# A nanobody against 5-hydroxyisourate hydrolase

The chosen site on this fungal 5-hydroxyisourate hydrolase poses a problem of mixed chemistry. Its strands present leucines and a proline alongside histidines and an arginine, while its loops offer hydroxyl groups, a tyrosine ring and exposed backbone. A binder has to cover the nonpolar surface and also compensate the polar groups for the water it displaces.

Target sequence: MAPAPPARSPITCHVLDSTSGKPAPEMRIRLDRLNTTGFVLQAQGITDKDGRCSTLLPPSTRLEVGIFKITFFTNEWWKNKGVLSFYPFIEIPFEVQSPDDHYHIPCLLSPFSYTTYRGS

Starting nanobody: EVQLVESGGGLVQPGGSLTLSCAASGFISNILMQAWYRQAPGKKRELVAGIYGDGTLLYMDSVKGRFTISRDNAKNSVYLQMNSLRAEDTAVYYCATFYVEDGDISSVWGQGTLVTVSS

Co-folded model of the target and the binder:
């Protein structure tokens, strides 16, 4: 038998809490894809102890070309820490243009700002 | 590889001022945020002030109006001007830089500099 391929979803994310300088674990994540009726749920997950979610879609998933949106449920995460935040959640739309690429969405998070970019 | 070195800590009376400096040993590209943190004895480390890559400033409420963060890109340095110091500002102060490396968020931290505010 051939060895299994690396277990990495074609879409991954990473959240770092800038107020502590540490990962943001146990944050709910949602992935949607846009179709003719709007954004439709594709996957859900929770960030691990390193603030990462690498299991949203199975590693063998072939992405379709199109518009996706990743949602970080940040306010509930802050509320569990007793912190007031400005955003009820954070949505980051992005376009898949190459189905064979990997898409990494990092988020540097504070209660009143966030920074993201296309990672790899 | 790149190291951050804090300096400027010391003993100061309440109401006094100190300037902390954070010098990087080399260039760091793709900076997301440069920040000062502090940790008082028995407390969790907390953010004090930050500068985002675009220059936007962030201050925690406890220091707003008293502390000023700034940077000098030519010197690879970040500064924290601390005025009207109070006993509760006593802590070890750390600088940190968050940046993009290998497609992800990375950080580098200094060793800390002690600030003691007491009469």
């Amino acid at each position: 038998m051939a060895p299994a391929p690396p277990a990495r979803s074609p879409i991954t994310c990473h959240v770092l809490d800038s107020t502590s300088g540490k990962p943001a674990p146990e944050m709910r994540i949602r992935l949607d894809r846009l179709n003719t009726t709007g954004f439709v749920l594709q996957a859900q997950g929770i960030t691990d102890k390193d603030g990462r979610c690498s299991t949203l879609l199975p590693p063998s998933t072939r992405l379709e070309v199109g518009i996706f949106k990743i949602t970080f449920f940040t306010n509930e995460w802050w509320k569990n820490k007793g912190v007031l935040s400005f955003y009820p959640f954070i949505e980051i739309p992005f376009e898949v243009q190459s189905p064979d690429d990997h898409y990494h969405i990092p988020c540097l998070l504070s209660p009143f700002s966030y920074t993201t970019y296309r990672g790899s | 590889e790149v190291q951050l070195v804090e300096s400027g800590g010391g003993l100061v009376q309440p109401g006094g001022s100190l300037t902390l400096s954070c010098a990087a040993s080399g260039f760091i590209s793709n900076i997301l945020m440069q920040a000062w943190y502090r940790q008082a004895p028995g407390k969790k480390r907390e953010l004090v002030a930050g500068i985002y890559g675009d220059g936007t400033l962030l201050y925690m409420d406890s220091v707003k109006g008293r502390f000023t963060i700034s940077r000098d890109n030519a010197k690879n340095s970040v500064y924290l001007q601390m005025n009207s110091l109070r006993a509760e500002d006593t802590a070890v102060y750390y600088c940190a830089t968050f940046y993009v490396e290998d497609g992800d968020i990375s950080s580098v931290w200094g060793q800390g500099t002690l600030v003691t505010v007491s009469s």

None of these binders has been made or assayed, and all structures and binding effects are computed. Residues are numbered sequentially along each chain, not by an antibody scheme.

In the starting model, the nanobody's CDR3 loop lies against the target's strands and target Y117, with further contacts from CDR1 and CDR2. Binder framework residues Y37, R45, L47 and W109 meet the target segment from S18 to G21. Each step compares a variant with the parent, the best design up to that point.

## Step 1: G103I

Binder G103, in CDR3, makes a backbone-to-backbone hydrogen bond with target S120. With isoleucine in its place, the binder is predicted to track the parent closely, and the change is not kept.

I103 gives up that bond but rests against target H104, and its backbone bonds to target Y117. The gains may simply offset the loss.

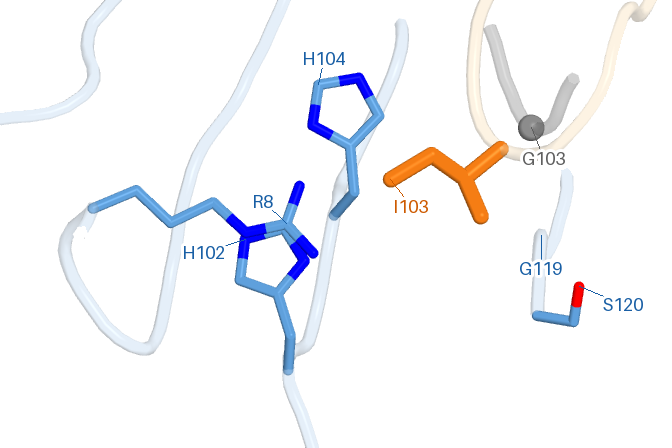
G103I, with the old residue in gray, the new one in orange, and target residues including H104, G119 and S120 in blue. Each close-up shows one of several predicted models, with close polar atoms joined by dashes; only those that persist from model to model count as bonds in the text.

## Step 2: Y52M

Binder Y52, in CDR2, hydrogen-bonds to target S113. Replacing it with methionine has no appreciable effect on predicted binding, so the parent stands.

M52 loses the bond and only grazes target T115, which suggests that the tyrosine's hydrogen bond contributes little.

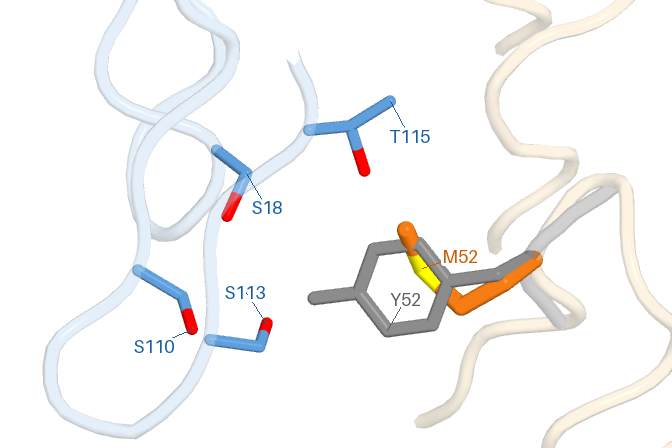
Y52M beside target S18, S110, S113 and T115.

## Step 3: G103T

Threonine replaces the CDR3 glycine whose backbone bonds to target S120. This change weakens predicted affinity for the target and is dropped.

The variant cannot be placed reliably on the target, so no contacts explain the loss. Bulk or branching alone is an unlikely cause, since isoleucine is larger, also branched, and tolerated.

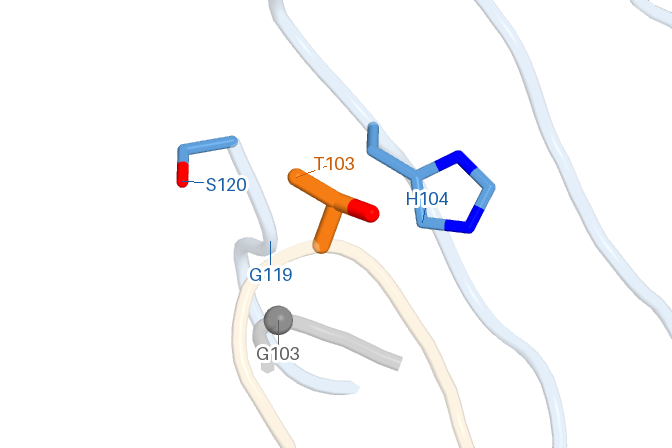
G103T with target H104, G119 and S120.

## Step 4: I105E

Binder I105, in CDR3, nestles among target L16, P106, C107, L108 and Y117, and its backbone bonds to that tyrosine. For the I105E variant, the computed strength of binding shrinks sharply. Isoleucine stays.

No dependable bound arrangement emerges. A likely reason is that glutamate would have to shed its water to enter a largely nonpolar patch that offers little to its charge.

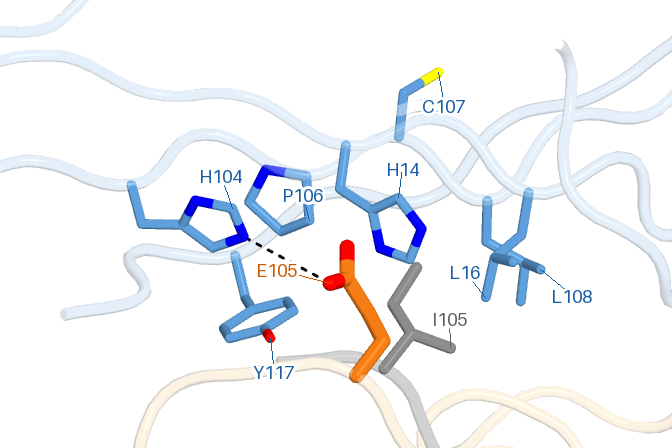
I105E among target L16, P106, C107, L108 and Y117.

## Step 5: F98M/D104F

Two CDR3 residues change together. Binder F98 lies against target L16 and G21, while binder D104 hydrogen-bonds to target H14 and H104, forms a salt bridge with target R52, and bonds through its backbone to target Y117. With F98M/D104F, predicted affinity is maintained, and the parent remains.

M98 still touches target L16, and F104 leans on target H14 and R52. Elsewhere, binder N30 engages target Y117 and binder V100 reaches target P106, while binder G103 and I105 lose their backbone bonds. New packing may compensate for the lost polar interactions, although the two changes cannot be judged separately.

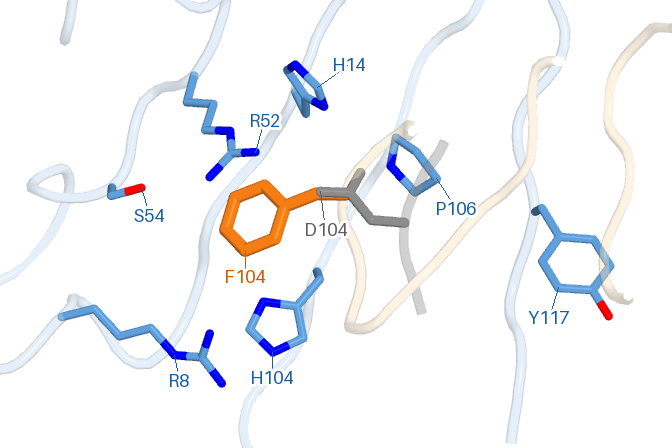
D104F with target H14, R52, H104, P106 and Y117.

## Step 6: Y52Q

Glutamine replaces the CDR2 tyrosine that bonds to target S113. A binder carrying Y52Q is expected to stay level with the parent, which is retained.

Q52 preserves the hydrogen bond. Since methionine does about as well without it, neither the bond nor the aromatic ring appears decisive.

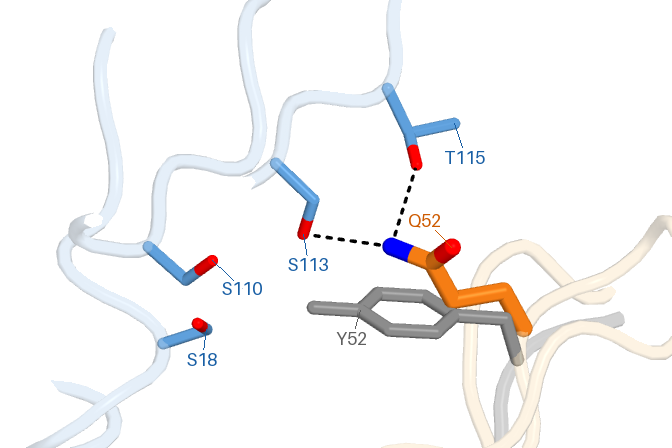
Y52Q near target S110, S113 and T115.

## Step 7: N30G/G103D

Binder N30, in CDR1, has no steady target contact in the parent, and binder G103 has its backbone bond to target S120. N30G/G103D weakens modelled binding, and neither change is carried forward.

The binder's position becomes uncertain, leaving the cause open. Glycine could loosen CDR1, or another carboxylate between binder D102 and D104 could disturb CDR3.

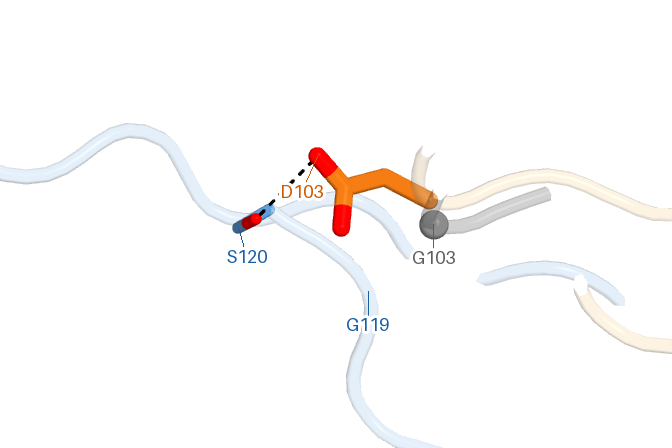
G103D beside target G119 and S120.

## Step 8: V100I/D104Q

In CDR3, binder V100 touches target Y117, and binder D104 makes polar contacts with target H14, R52 and H104. The V100I/D104Q pair greatly weakens predicted affinity and is set aside.

There is no trustworthy model of this complex. Glutamine removes the charge without supplying a ring like the phenylalanine of step 5, which may matter, but the larger residue at position 100 could also be responsible.

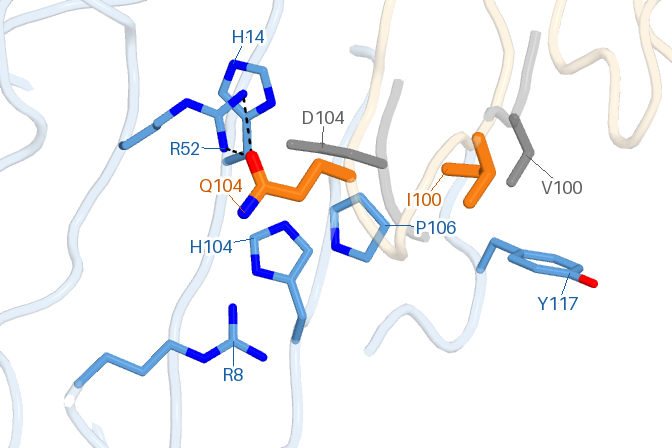
V100I/D104Q with target H14, R52, H104, P106 and Y117.

## Step 9: I105Y

Tyrosine replaces the CDR3 isoleucine seated among target L16, P106, C107, L108 and Y117. For this variant, the expected strength of binding falls steeply, and the parent is unchanged.

The model settles on no reliable placement. Tyrosine is uncharged, so its problem is plausibly one of fit: a rigid, hydroxyl-tipped ring may not suit the space that isoleucine fills.

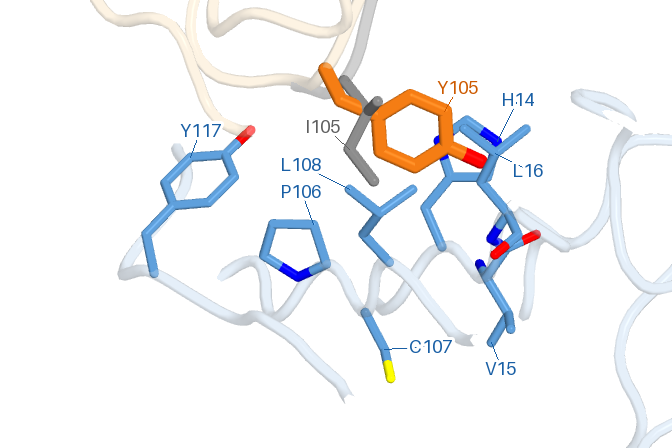
I105Y among target H14, L16, P106, L108 and Y117.

## Step 10: F98T/D104T

Threonine replaces both binder F98, which covers target L16 and G21, and binder D104, the partner of target H14, R52 and H104. Predicted affinity is much worsened, and the pair is discarded.

New contacts cannot be assigned with confidence. Step 5 alters the same positions at no apparent cost using larger side chains, so threonine may be too short or too poor a packing partner at one or both.

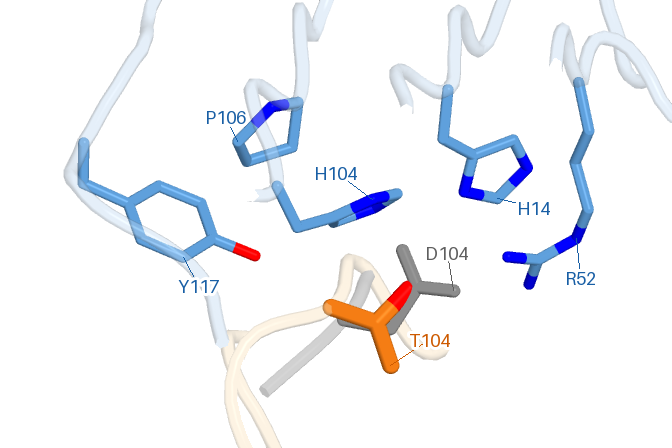
D104T with target H14, R52 and H104.

## Step 11: M33Y/D102N

Binder M33, in CDR1, rests on target S18, and binder D102, in CDR3, just brushes target S120. As long as M33Y/D102N is included, the binder is expected to underperform the parent, so the pair is not kept.

The bound geometry is too uncertain to show why. Crowding by the tyrosine and loss of the aspartate's charge are both possible.

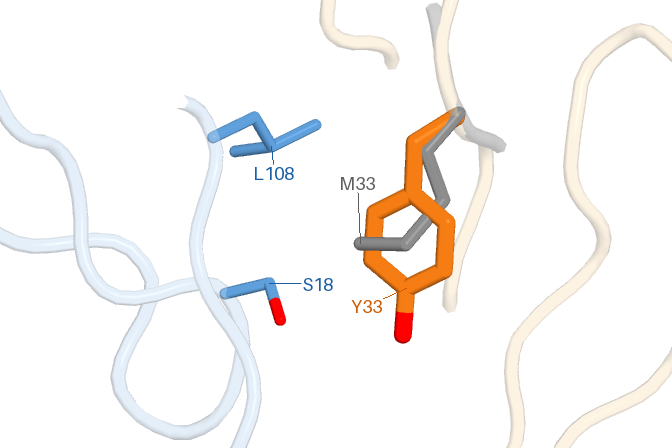
M33Y near target S18 and L108.

## Step 12: L32M/G103N

Binder L32, in CDR1, contacts target L108 and Y117, while binder G103 bonds to the backbone of target S120. L32M/G103N improves predicted binding, and this variant becomes the parent.

M32 lies against target L108 and T115, and N103 hydrogen-bonds to the backbone of target G119. Binder D104 and I105 lose their backbone bonds to target Y117. The flexible methionine may fit the strands better, or the asparagine may hold the target's tail better, but no variant separates these effects.

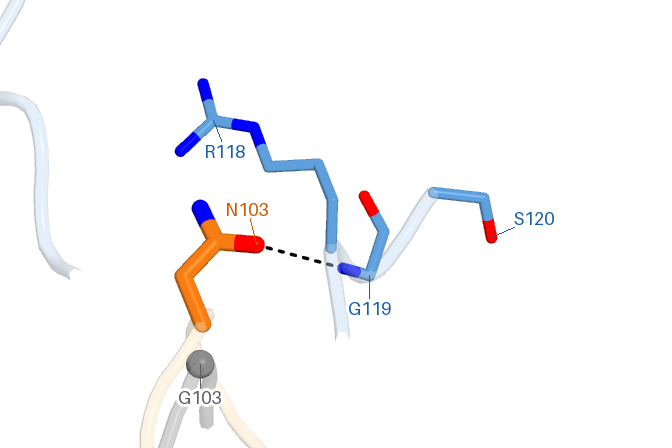
G103N beside target R118, G119 and S120.

## Step 13: L58E

Binder L58, in CDR2, makes no lasting contact with the target. Changing it to glutamate improves computed affinity, and L58E joins the parent.

E58 only skims target S110, which hardly explains the gain. A charged side chain may be more at home than leucine at the watery rim of the interface.

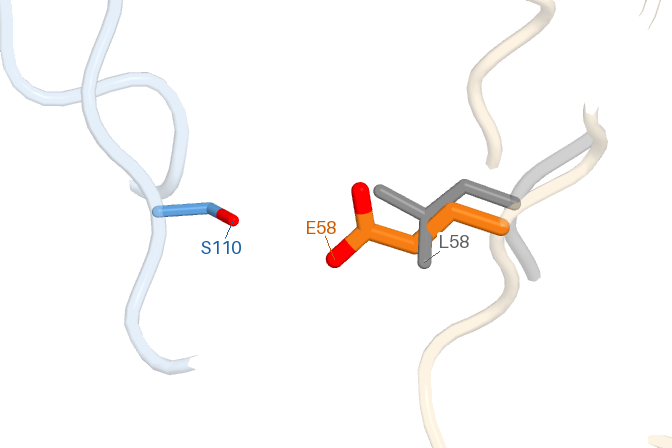
L58E near target S110.

## Step 14: F98L

In the current parent, binder F98 touches target L16, G21 and L108. For the F98L variant, the predicted strength of binding persists, and phenylalanine is retained.

L98 keeps contact with both target leucines and loses target G21. Nonpolar coverage here seems to matter more than aromaticity, in keeping with the tolerated pair containing F98M and the costly one containing F98T.

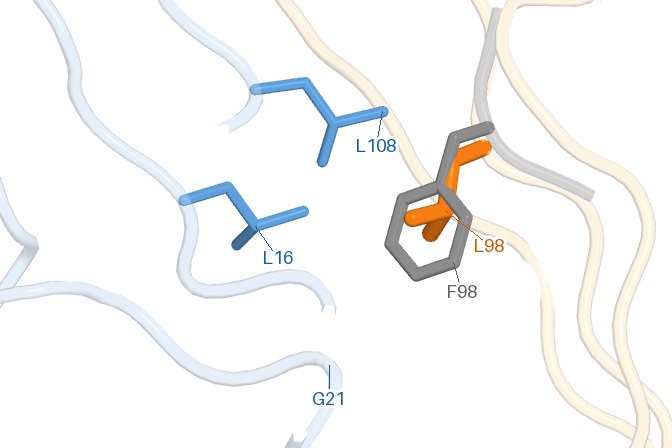
F98L with target L16, G21 and L108.

## Step 15: T56R

Binder T56, in CDR2, has no consistent target partner. With arginine in its place, predicted affinity is improved, and T56R is carried forward.

R56 makes glancing contact with target S113 and T115, and binder M33 now meets target L108. Such light touches do not clearly account for the result, though the new methionine contact may reflect a small, favorable shift in seating.

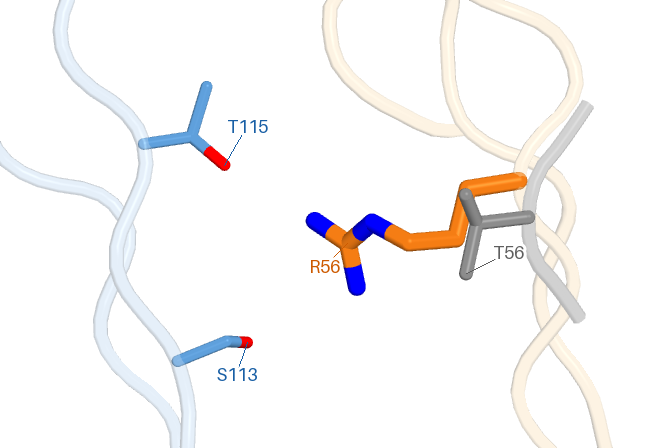
T56R beside target S113 and T115.

## Step 16: I105M

Binder I105 now sits against target L16, P106, C107 and L108. With methionine there, the binder is predicted to keep pace with the parent, and isoleucine stays.

M105 contacts target H14, L16 and P106, and its backbone bonds to target H14 and H104. Binder M32 gains target P106 and binder Y52 gains target T115, while binder N103 loses its bond to target G119 and binder D104 its packing against target H14. Unlike glutamate or tyrosine, a flexible nonpolar chain can apparently be accommodated by local adjustment.

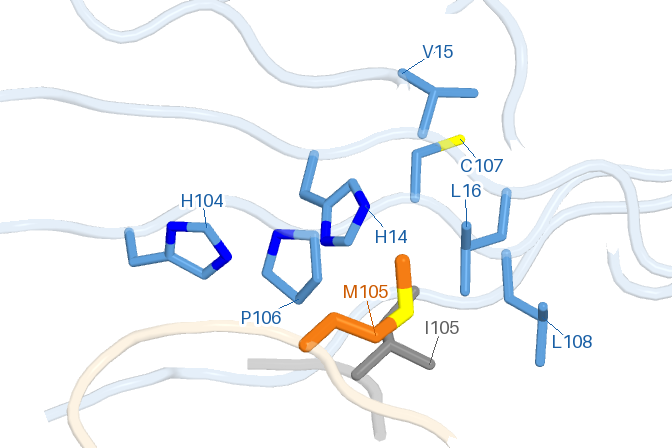
I105M among target H14, L16, H104, P106 and L108.

## The resulting design: L32M/T56R/L58E/G103N

The best design overall is the variant from step 15. It is predicted to bind far better than the starting nanobody, and its interface is modelled with confidence.

Final sequence: EVQLVESGGGLVQPGGSLTLSCAASGFISNIMMQAWYRQAPGKKRELVAGIYGDGRLEYMDSVKGRFTISRDNAKNSVYLQMNSLRAEDTAVYYCATFYVEDNDISSVWGQGTLVTVSS

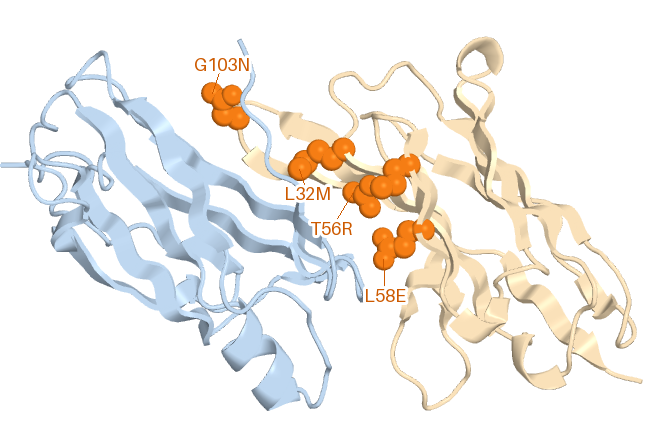
The whole final complex, with the target in pale blue, the binder in pale orange, and the side chains changed by L32M/T56R/L58E/G103N as orange spheres.

## What this target wants from a binder

The predictions favor nonpolar side chains over target L16, P106 and L108. Binder position 105 accepts isoleucine or methionine, and position 98 phenylalanine or leucine, while binder M32 and M33 add cover on target L108. Beside this core, binder N30 and V100 meet target Y117, and framework residues Y37, R45, L47 and W109 hold target S18 to G21 through packing and bonds to its backbone. Those framework positions are never varied, so their tolerance is unknown.

Facing target H14, R52 and H104, the models favor aspartate at binder position 104, although phenylalanine is tolerated alongside F98M. They also favor binder M32 and N103 as a pair, and the charged residues R56 and E58 at the CDR2 rim, despite their light contact. Position 52 is permissive among the residues tried.

The predictions argue most strongly against glutamate or tyrosine at binder position 105, and against the pairs V100I/D104Q and F98T/D104T, both of which put a neutral polar residue in place of the aspartate. G103T, N30G/G103D and M33Y/D102N carry smaller but clear predicted costs and are also best avoided.